# Reading a nanobody interface on Gar1, round by round

The surface this binder covers is a mostly stranded face of the target, with a short loop at either side. A nonpolar, partly aromatic patch lies at its centre, next to a single acidic residue, and a histidine and several lysines give one edge a basic character. The target is the H/ACA RNA-protein complex protein Gar1 from the archaeal TACK group, part of the machinery that guides pseudouridine formation in RNA. The binder is a nanobody, a single antibody domain that reaches its target mainly through three loops, CDR1, CDR2 and CDR3.

Everything reported here, structures and binding outcomes alike, was computed by a model, and nothing was measured at the bench.

Target, Gar1: MKKLGIVLHKAKSGNIVVKGTEFFKPSLQVYDEKGKRVGFVIETFGPVASPYILVKPTTDRVRKLIGKTLYVKEVADSVEGKGN

Starting nanobody: QVQLVESGGGLVQAGGSLRLSCAVSGRTSSDYNYGWFRQAPGKEREFVAGIDWSEGYPYVADSAKGRFTISRDNAKNSVYLQMDSLKPEDTALYYCAATNGDIVDLYRGRGGYDYWGQGTQVTVSS

Structure prediction before any mutation:
Amino acid sequence: MKKLGIVLHKAKSGNIVVKGTEFFKPSLQVYDEKGKRVGFVIETFGPVASPYILVKPTTDRVRKLIGKTLYVKEVADSVEGKGN
Amino acid sequence: QVQLVESGGGLVQAGGSLRLSCAVSGRTSSDYNYGWFRQAPGKEREFVAGIDWSEGYPYVADSAKGRFTISRDNAKNSVYLQMDSLKPEDTALYYCAATNGDIVDLYRGRGGYDYWGQGTQVTVSS
């Protein structure tokens, strides 16, 4: 699991805003510290060195995530060899 | 209906400070998020700072980061822009604006604005 960032606040839409350190692609699955799926990445924006990451939650317990660290599935060894 | 009235603009020397105020009135003003924008002559209107009203979380454009601070006061139903270390390039008409959407959408150049104030002029002399 790779660190996504720390949850800053809940947006008016119900999405959560995360402070990260790098870009993350849309649709990446997002997990809590226990490895439970809590949502997915919508967009990365803002400063290059310390971007904001918008996450659409798949849980109704969003406020309990504020101040917590979230994670994504890393793409370790993810390149399918040399083509197949 | 939300109404926005800016104040606090004026003439100031470079390196000086100003505090802009946006008085918010209306039945549903607490349902909105607020931002400050500016427009210099011959330039497009640009985002300066915004605040999530309910969470109190601020966003500041890169050009103003470290110099400008946005805040809100629930009791006075007001939004403030503290501008420090002012530069001639900050000379512009400053607008308060309200949106019923996410403040992050304004920060990233998306979404619309439902209400605008008339603006307050800030002039920074060298």
């Amino acid at each position: 699991m790779k660190k996504l960032g720390i949850v800053l606040h809940k947006a008016k839409s119900g999405n959560i805003v995360v402070k990260g350190t790098e870009f993350f692609k849309p649709s990446l699955q997002v997990y809590d510290e226990k490895g439970k799926r809590v949502g997915f990445v919508i967009e990365t924006f803002g400063p290059v060195a310390s971007p904001y990451i918008l996450v659409k939650p798949t849980t109704d317990r969003v406020r309990k995530l504020i101040g917590k660290t979230l994670y994504v599935k890393e793409v370790a060894d993810s390149v399918e060899g040399k083509g197949n | 209906q939300v109404q926005l009235v800016e104040s606090g603009g004026g003439l100031v020397q470079a390196g000086g400070s100003l505090r802009l105020s946006c008085a918010v009135s209306g039945r549903t003003s607490s349902d909105y998020n607020y931002g400050w924008f500016r427009q210099a002559p011959g330039k497009e209107r640009e985002f300066v700072a915004g605040i999530d009203w309910s969470e109190g979380y601020p966003y500041v454009a890169d050009s103003a980061k470290g110099r400008f601070t946005i805040s809100r006061d629930n009791a006075k139903n007001s939004v403030y822009l503290q501008m420090d270390s002012l530069k001639p390039e900050d000379t512009a008409l400053y607008y308060c604006a309200a949106t019923n959407g996410d403040i992050v959408d304004l920060y990233r150049g998306r979404g619309g604005y439902d209400y605008w104030g008339q603006g307050t002029q800030v002039t920074v002399s060298s």

Numbers simply count along each chain as shown, not by an antibody scheme. In the starting model, the binder's CDR2 residues Glu55, Tyr57 and Tyr59 gather around the target's His9. CDR3 does the rest: Asp102 reaches the loop at Lys12 and Ser13, Val104 and Tyr107 cover Phe45, and Arg108 and Arg110 pair with Glu43. Each round changes one or two binder residues in the best design so far, the incumbent.

## 1. Y57R/N100H

Tyr57, in CDR2, packs on the target's Leu8 and His9. Asn100, in CDR3, hydrogen-bonds to Lys12 through its backbone. The pair of mutations puts Arg at the first position and His at the second.

Introduced into the binder, Y57R/N100H gives a predicted affinity that is severely compromised, so the incumbent stays. The model finds no placement it trusts, which leaves no new contacts to read. One likely factor is the positive charge of Arg57, set down where an aromatic ring had covered a nonpolar and basic edge.

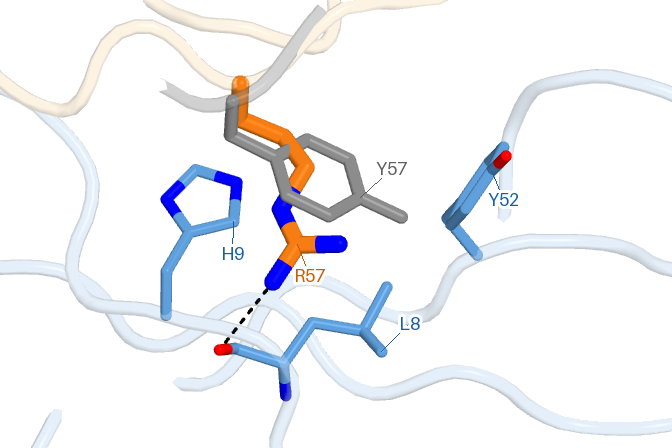
Y57R in close-up, with the old side chain in gray, the new one in orange and the target's Leu8, His9 and Tyr52 in blue. These views use one predicted model apiece and draw its polar contacts as dashes; a bond that most other predictions lack is treated as absent in the text.

## 2. Y59W/V104R

Tyr59, in CDR2, hydrogen-bonds to His9 and packs on both His9 and Tyr52 of the target. Val104, in CDR3, packs on Phe45. Here a larger aromatic replaces the first and a charged side chain the second.

Our model estimates that Y59W/V104R greatly diminishes binding, and the incumbent is kept. Again there is no reliable pose to inspect. Placing a charge against the nonpolar ring of Phe45 is a plausible cost, but the round cannot say which mutation does the harm.

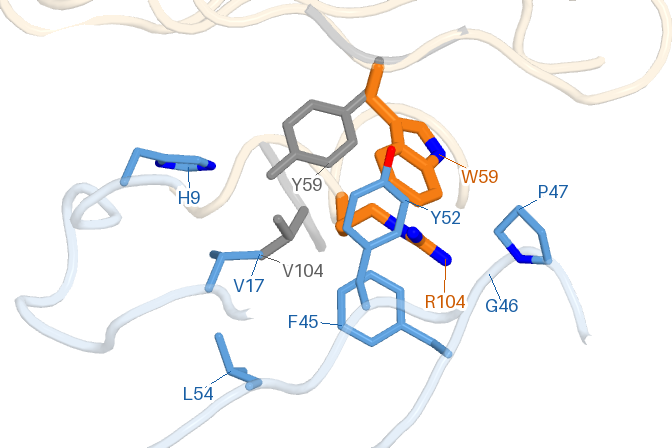
Y59W/V104R laid onto the earlier design's pose, near the target's His9, Val17, Phe45, Gly46, Pro47, Tyr52 and Leu54.

## 3. D31K

Asp31 sits in CDR1, at the rim of the interface, where it makes only marginal contact with the target's Lys12. The mutation reverses its charge.

D31K yields a binder that, compared to the incumbent, is predicted to grip the target about as firmly. With no gain, it is not carried forward. Lys31 touches Lys12 as lightly as Asp31 did, while the binder's Asn100 gains a hydrogen bond to Lys12. A side chain this marginal probably has little influence.

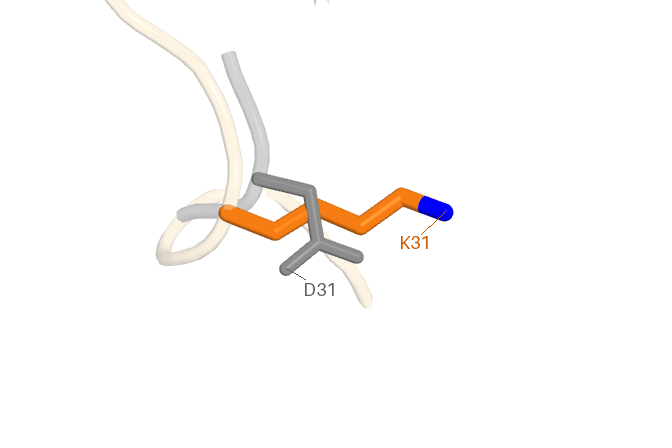
D31K in close-up, with no target residue near enough to be drawn.

## 4. E55D

Glu55, in CDR2, packs on His9 and forms a salt bridge with the target's Arg63. Asp keeps the negative charge on a side chain one carbon shorter.

Here E55D is examined, and predicted binding to the target is enhanced by it. The mutation is carried forward, so the incumbent now has Asp55. The salt bridge to Arg63 is gone, and Asp55 hydrogen-bonds to His9 instead. The shorter acid may simply suit His9 better.

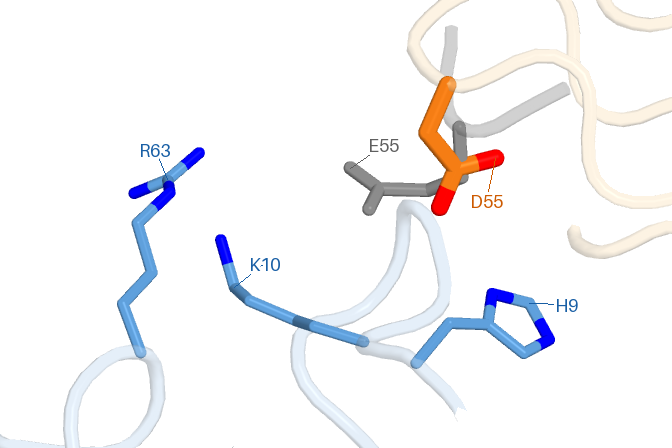
E55D in close-up, beside the target's His9, Lys10 and Arg63.

## 5. I103V/V104S

These neighbours lie in CDR3. In the incumbent, Ile103 has no steady contact with the target, while Val104 packs on Val17 and Phe45. One mutation trims a nonpolar side chain; the other exchanges a nonpolar one for a small polar one.

With I103V/V104S in place, the predicted affinity is badly compromised, and the incumbent remains. No trustworthy pose emerges. Losing the nonpolar cover that Val104 gives Val17 and Phe45 could be responsible, though two mutations changed together.

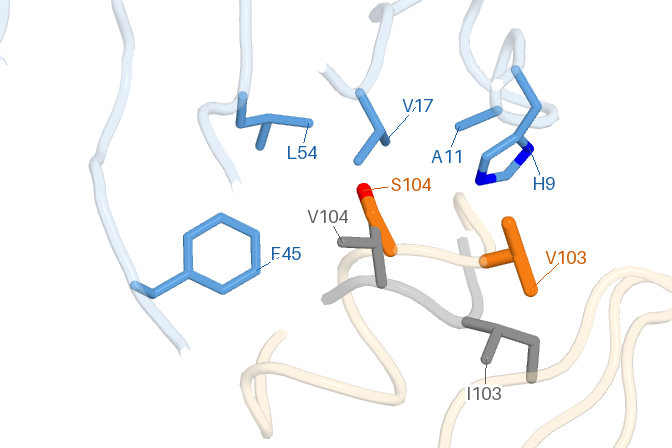
I103V/V104S laid onto the earlier design's pose, near the target's His9, Ala11, Val17, Phe45 and Leu54.

## 6. Y107W/R110H

Tyr107, in CDR3, packs on the target's Phe45, Gly46 and Tyr52. Arg110, further along the loop, forms a salt bridge with Glu43. The mutations bring in a bulkier aromatic and a His.

The model estimates that Y107W/R110H diminishes binding, and the incumbent stands. Trp107 keeps all three contacts and adds Pro47, but His110 touches nothing steadily. Elsewhere Asp52 and Ser54 gain contacts with Lys12, while Asp102 gives up several for a hydrogen bond to Asn15. The lost salt bridge to Glu43 is a reasonable suspect, not an isolated cause.

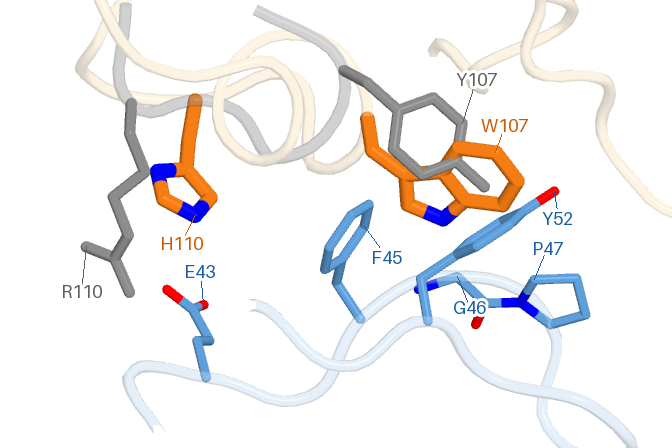
Y107W/R110H in close-up, with the target's Glu43, Phe45, Gly46, Pro47 and Tyr52.

## 7. V104S

This round tests the Ser at position 104 by itself, with Ile103 left in place. Val104 packs on the target's Val17 and Phe45.

Compared to the incumbent, the V104S binder is predicted to grip the target far less firmly, and it is dropped. The model cannot place it with confidence. In this version of the loop, a small polar side chain probably cannot replace the nonpolar cover of Val104.

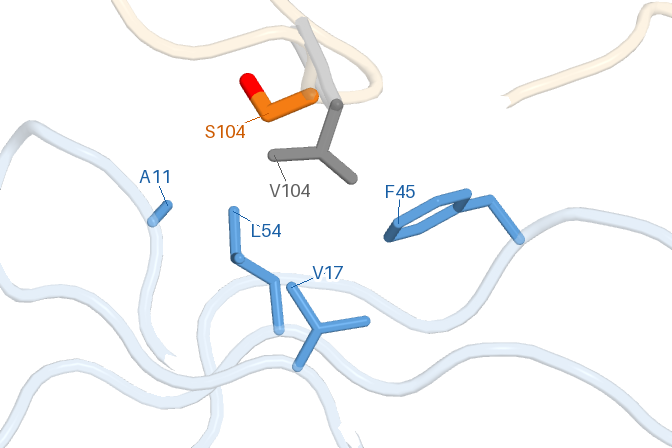
V104S laid onto the earlier design's pose, near the target's Ala11, Val17, Phe45 and Leu54.

## 8. Y107F

Tyr107 still packs on Phe45, Gly46 and Tyr52. The mutation removes only its hydroxyl group and keeps the ring.

Here Y107F is examined alone, and predicted binding is strongly diminished by it. The incumbent keeps Tyr107. Phe107 holds on to Phe45 and Tyr52 but loses Gly46. That one missing contact hardly accounts for so large a drop, and the model offers no clearer explanation.

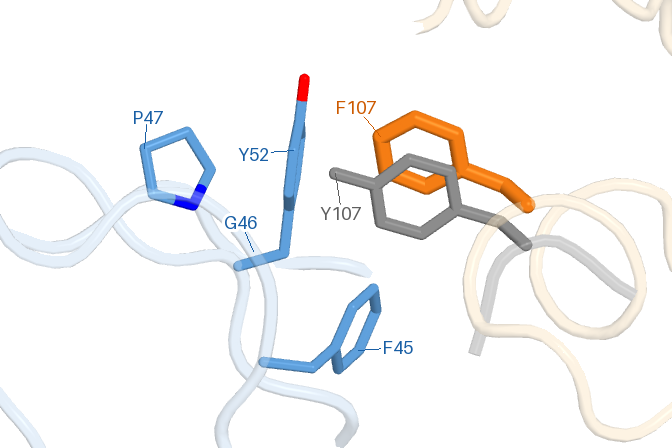
Y107F in close-up, with the target's Phe45, Gly46, Pro47 and Tyr52.

## 9. Y107D/R108K

Tyr107 covers Phe45, Gly46 and Tyr52; its neighbour Arg108 forms a salt bridge with Glu43 and packs on Phe45. The mutations put an acid at the first position and keep a positive charge at the second.

Introduced together, Y107D/R108K give a predicted affinity that is heavily compromised, and neither is kept. There is no dependable pose. An acidic side chain is a poor match for an aromatic patch beside the target's own Glu43, which may explain much of the loss, but the effect of Lys108 stays hidden.

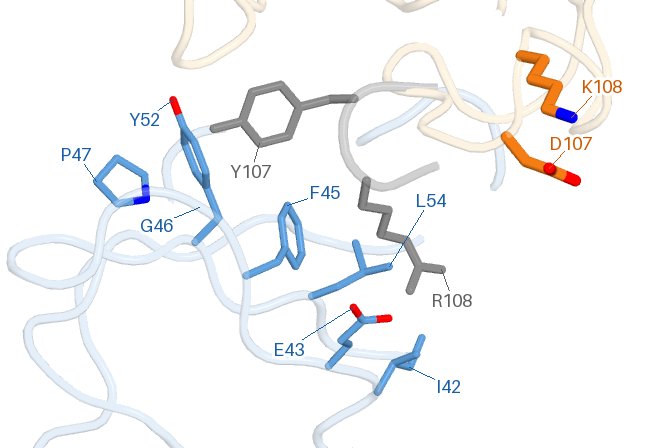
Y107D/R108K laid onto the earlier design's pose, near the target's Ile42, Glu43, Phe45, Gly46, Pro47, Tyr52 and Leu54.

## 10. D55S/D102G

Asp55 hydrogen-bonds to His9. Asp102, in CDR3, packs on Ala11 and Ser13 and hydrogen-bonds to Ser13 and to the backbone of Lys12 and Ser13. Ser is small and polar; Gly has no side chain at all.

Our model estimates that D55S/D102G sharply reduces binding, so both acids stay. Ser55 still hydrogen-bonds to His9 and also packs on it, whereas Gly102 has no steady contact. CDR3 shifts too: Ile103 now packs on Val17 and Phe45, and Arg110 loses its salt bridge to Glu43. The absence of Asp102's hydrogen bonds is the likelier problem, though the pair is not separated.

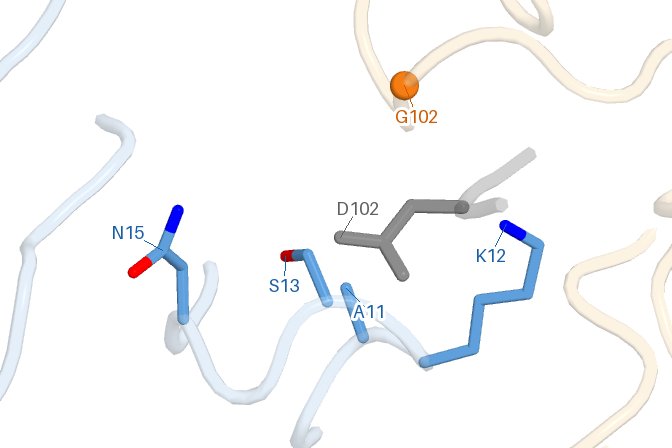
D102G in close-up, with the target's Ala11, Lys12, Ser13 and Asn15.

## 11. Y57G/Y107T

Two tyrosines change at once: Tyr57, over Leu8 and His9, becomes Gly, and Tyr107, over Phe45, Gly46 and Tyr52, becomes Thr.

Y57G/Y107T yields a binder predicted to hold the target much less firmly than the incumbent, which is retained. The model settles on no clear pose. Two aromatic rings are lost from two nonpolar contact areas, a plausible reason for the drop, with the shares unknown.

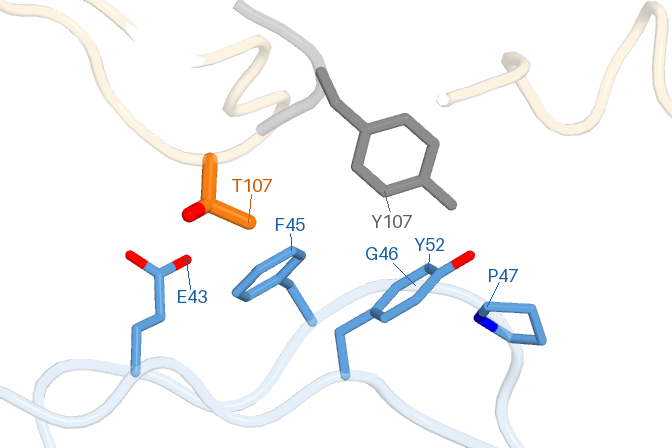
Y107T laid onto the earlier design's pose, near the target's Glu43, Phe45, Gly46, Pro47 and Tyr52.

## 12. R108H

Arg108 pairs with the target's Glu43 and packs on Phe45. His is shorter and mostly uncharged at neutral pH.

R108H is tested singly, and predicted binding is greatly weakened by it. Arg108 remains. No confident placement is available, but a weaker positive charge opposite Glu43 is a sensible explanation.

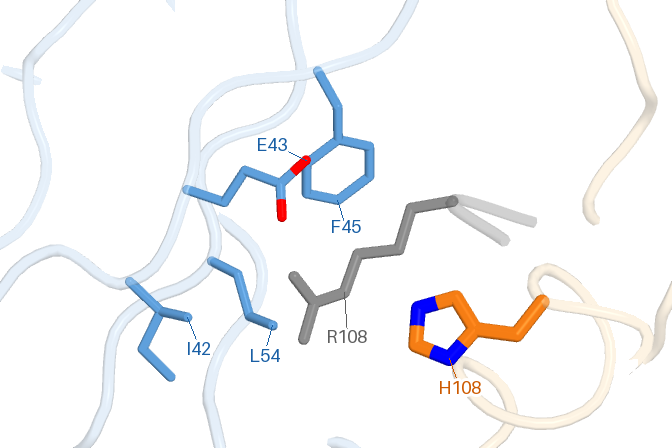
R108H laid onto the earlier design's pose, near the target's Ile42, Glu43, Phe45 and Leu54.

## 13. Y57I/N100T

Tyr57 packs on Leu8 and His9, and Asn100 only grazes Lys12. Ile offers a nonpolar side chain without a ring; Thr is another small polar residue.

Introduced into the binder, Y57I/N100T gives a predicted affinity that is compromised, and the incumbent stays. Ile57 still packs on both Leu8 and His9, and Thr100 grazes Lys12 as before. The contact list therefore does not explain the loss; the missing aromatic ring at 57 is one possibility.

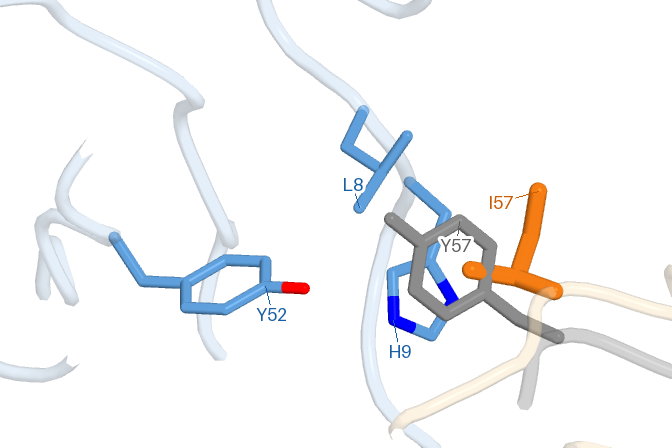
Y57I in close-up, with the target's Leu8, His9 and Tyr52.

## 14. I103V/Y107F

Ile103 has no steady contact with the target, and Tyr107 packs on Phe45, Gly46 and Tyr52. Both mutations have appeared before, but not together.

The model estimates that I103V/Y107F improves binding. Both are carried forward, joining Asp55 in the incumbent. Val103 now packs on Ala11 and Phe45, and Phe107 keeps all three of Tyr107's contacts. Asp52 and Ser54 gain contacts with Lys12, and Asp102 reaches Asn15 while giving up some earlier contacts. Y107F alone was predicted to be harmful, so its effect seems to depend on its surroundings; the smaller Val103 may let the loop settle differently.

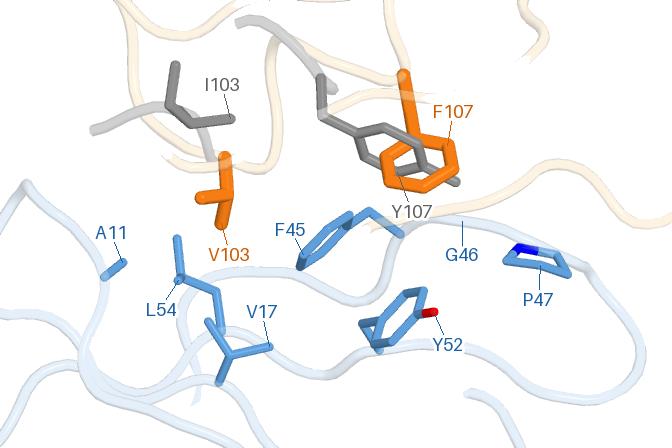
I103V/Y107F in close-up, with the target's Ala11, Val17, Phe45, Gly46, Pro47, Tyr52 and Leu54.

## 15. Y57R

Arg returns to position 57, this time without a partner. Tyr57 still packs on Leu8 and His9.

Compared to the incumbent, the Y57R binder is predicted to grip the target far less firmly, and Tyr57 is kept. The pose is again unreliable. With no second mutation to share the blame, the change from a ring to a positive charge on this basic edge looks unfavourable in itself.

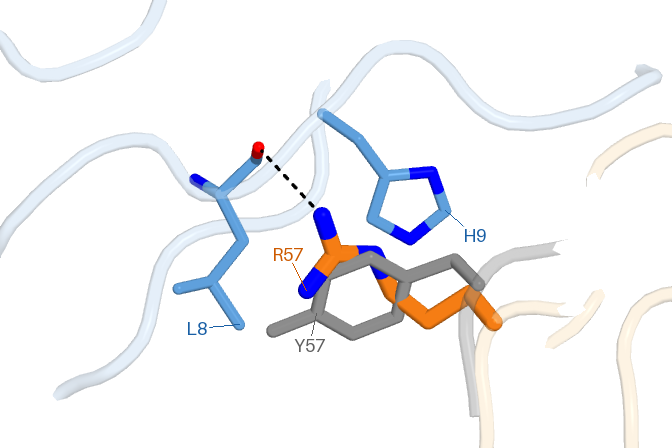
Y57R in close-up, with the target's Leu8 and His9.

## 16. V104S/D105A

In the current incumbent, Val104 packs on Glu43, Phe45 and Leu54. Its neighbour Asp105 has no steady contact. The mutations place a small polar side chain at 104 and remove a negative charge at 105.

Here V104S/D105A is examined, and predicted binding is greatly enhanced by it. Both mutations are carried forward. Ser104 hydrogen-bonds to Glu43 and still packs on Phe45, while Ala105 touches nothing steadily. Tyr59 also gains Phe45, and Phe107 gains Pro47. A polar partner for Glu43 may help, but V104S failed in the earlier loop, and the contribution of D105A is not isolated.

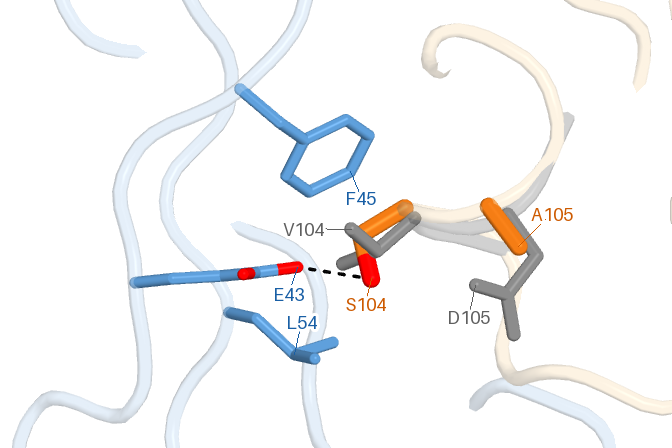
V104S/D105A in close-up, with the target's Glu43, Phe45 and Leu54.

## 17. Y32Q/F107L

Tyr32, in CDR1, lies at the edge and scarcely meets Lys12. Phe107 packs on Phe45, Gly46, Pro47 and Tyr52. The mutations replace one aromatic with a polar side chain and the other with a nonpolar, ringless one.

Introduced into the binder, Y32Q/F107L gives a predicted affinity that is severely compromised, and the incumbent stays. Gln32 is as peripheral as Tyr32 was. Leu107 keeps Phe45 and Tyr52 but loses Gly46 and Pro47, and contacts made by Tyr59, Asp62 and Asp102 also drop out. Losing the flat ring at 107 is the more likely cause.

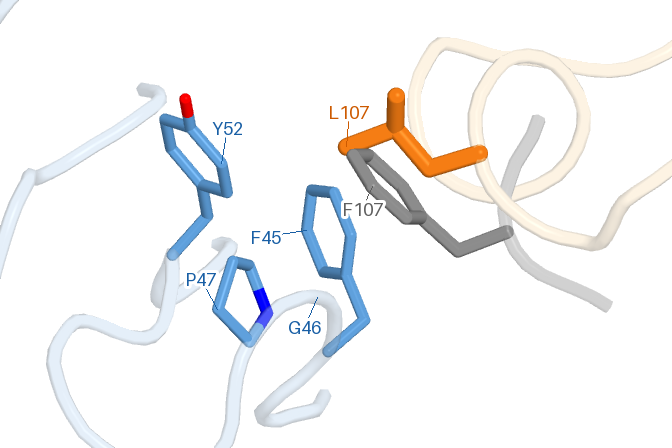
F107L in close-up, with the target's Phe45, Gly46, Pro47 and Tyr52.

## 18. D31Y/R108N

Asp31 now hydrogen-bonds to Lys12 through its backbone, and Arg108 holds its salt bridge with Glu43. The mutations bring an aromatic to CDR1 and a neutral polar side chain to CDR3.

Our model estimates that D31Y/R108N strongly diminishes binding, and neither is adopted. No credible pose results. Asn108 cannot form a salt bridge with Glu43, which is probably important, while the part played by Tyr31 is unclear.

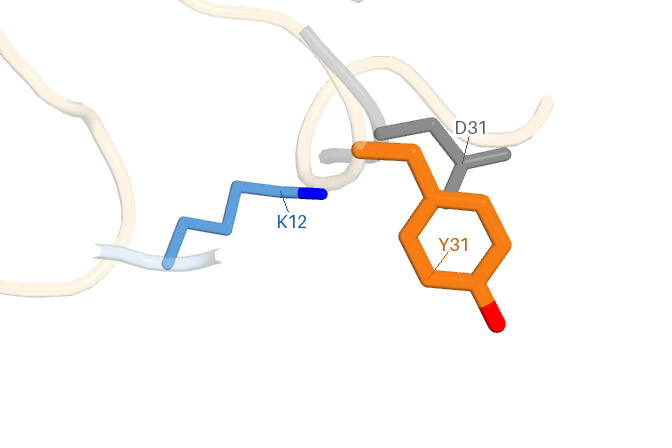
D31Y laid onto the earlier design's pose, near the target's Lys12.

## The best design

The best design is the incumbent from round 16, which carries E55D, I103V, V104S, D105A and Y107F. It is predicted to bind far better than the starting nanobody.

Best nanobody: QVQLVESGGGLVQAGGSLRLSCAVSGRTSSDYNYGWFRQAPGKEREFVAGIDWSDGYPYVADSAKGRFTISRDNAKNSVYLQMDSLKPEDTALYYCAATNGDVSALFRGRGGYDYWGQGTQVTVSS

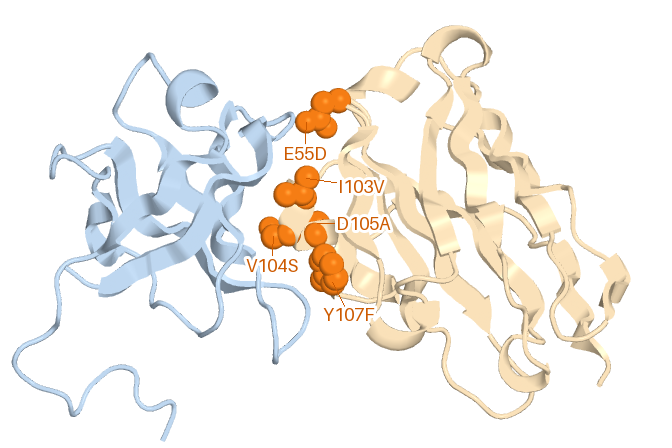
The whole complex, with the target in pale blue, the binder in pale orange and the side chains that differ from the start as orange spheres.

## What this target wants from a binder

The predictions favor an aromatic side chain at binder position 107, over the target's Phe45, Gly46, Pro47 and Tyr52. Phe is best in the final loop, while Tyr suited the original one. Asp, Thr and Leu all came out badly there, though always alongside another mutation.

Position 108 favors Arg, opposite Glu43. His fails alone, and Lys and Asn fail in pairs. Ser104 adds a hydrogen bond to the same Glu43, but only the version of the loop with Val103 and Phe107 is predicted to welcome it.

Around His9, the predictions favor Tyr at 57, where Arg is clearly unfavorable and Gly and Ile fared poorly in pairs. They also favor a short acid at 55. Tyr59 touches His9, Phe45 and Tyr52 and is worth keeping, although its one replacement was never tested alone. Asp102 looks valuable for its hydrogen bonds to Ser13 and Asn15, with the same reservation.

What to avoid is extra positive charge on the basic edge at 57 and the loss of the positive charge facing Glu43. The binder's Lys65 also sits near the target's Lys19, a like-charge pairing no round explored. The broadest lesson is that neighbours in CDR3 act together: V104S and Y107F each looked harmful alone, yet each appears in a pair predicted to help once the surrounding loop had changed.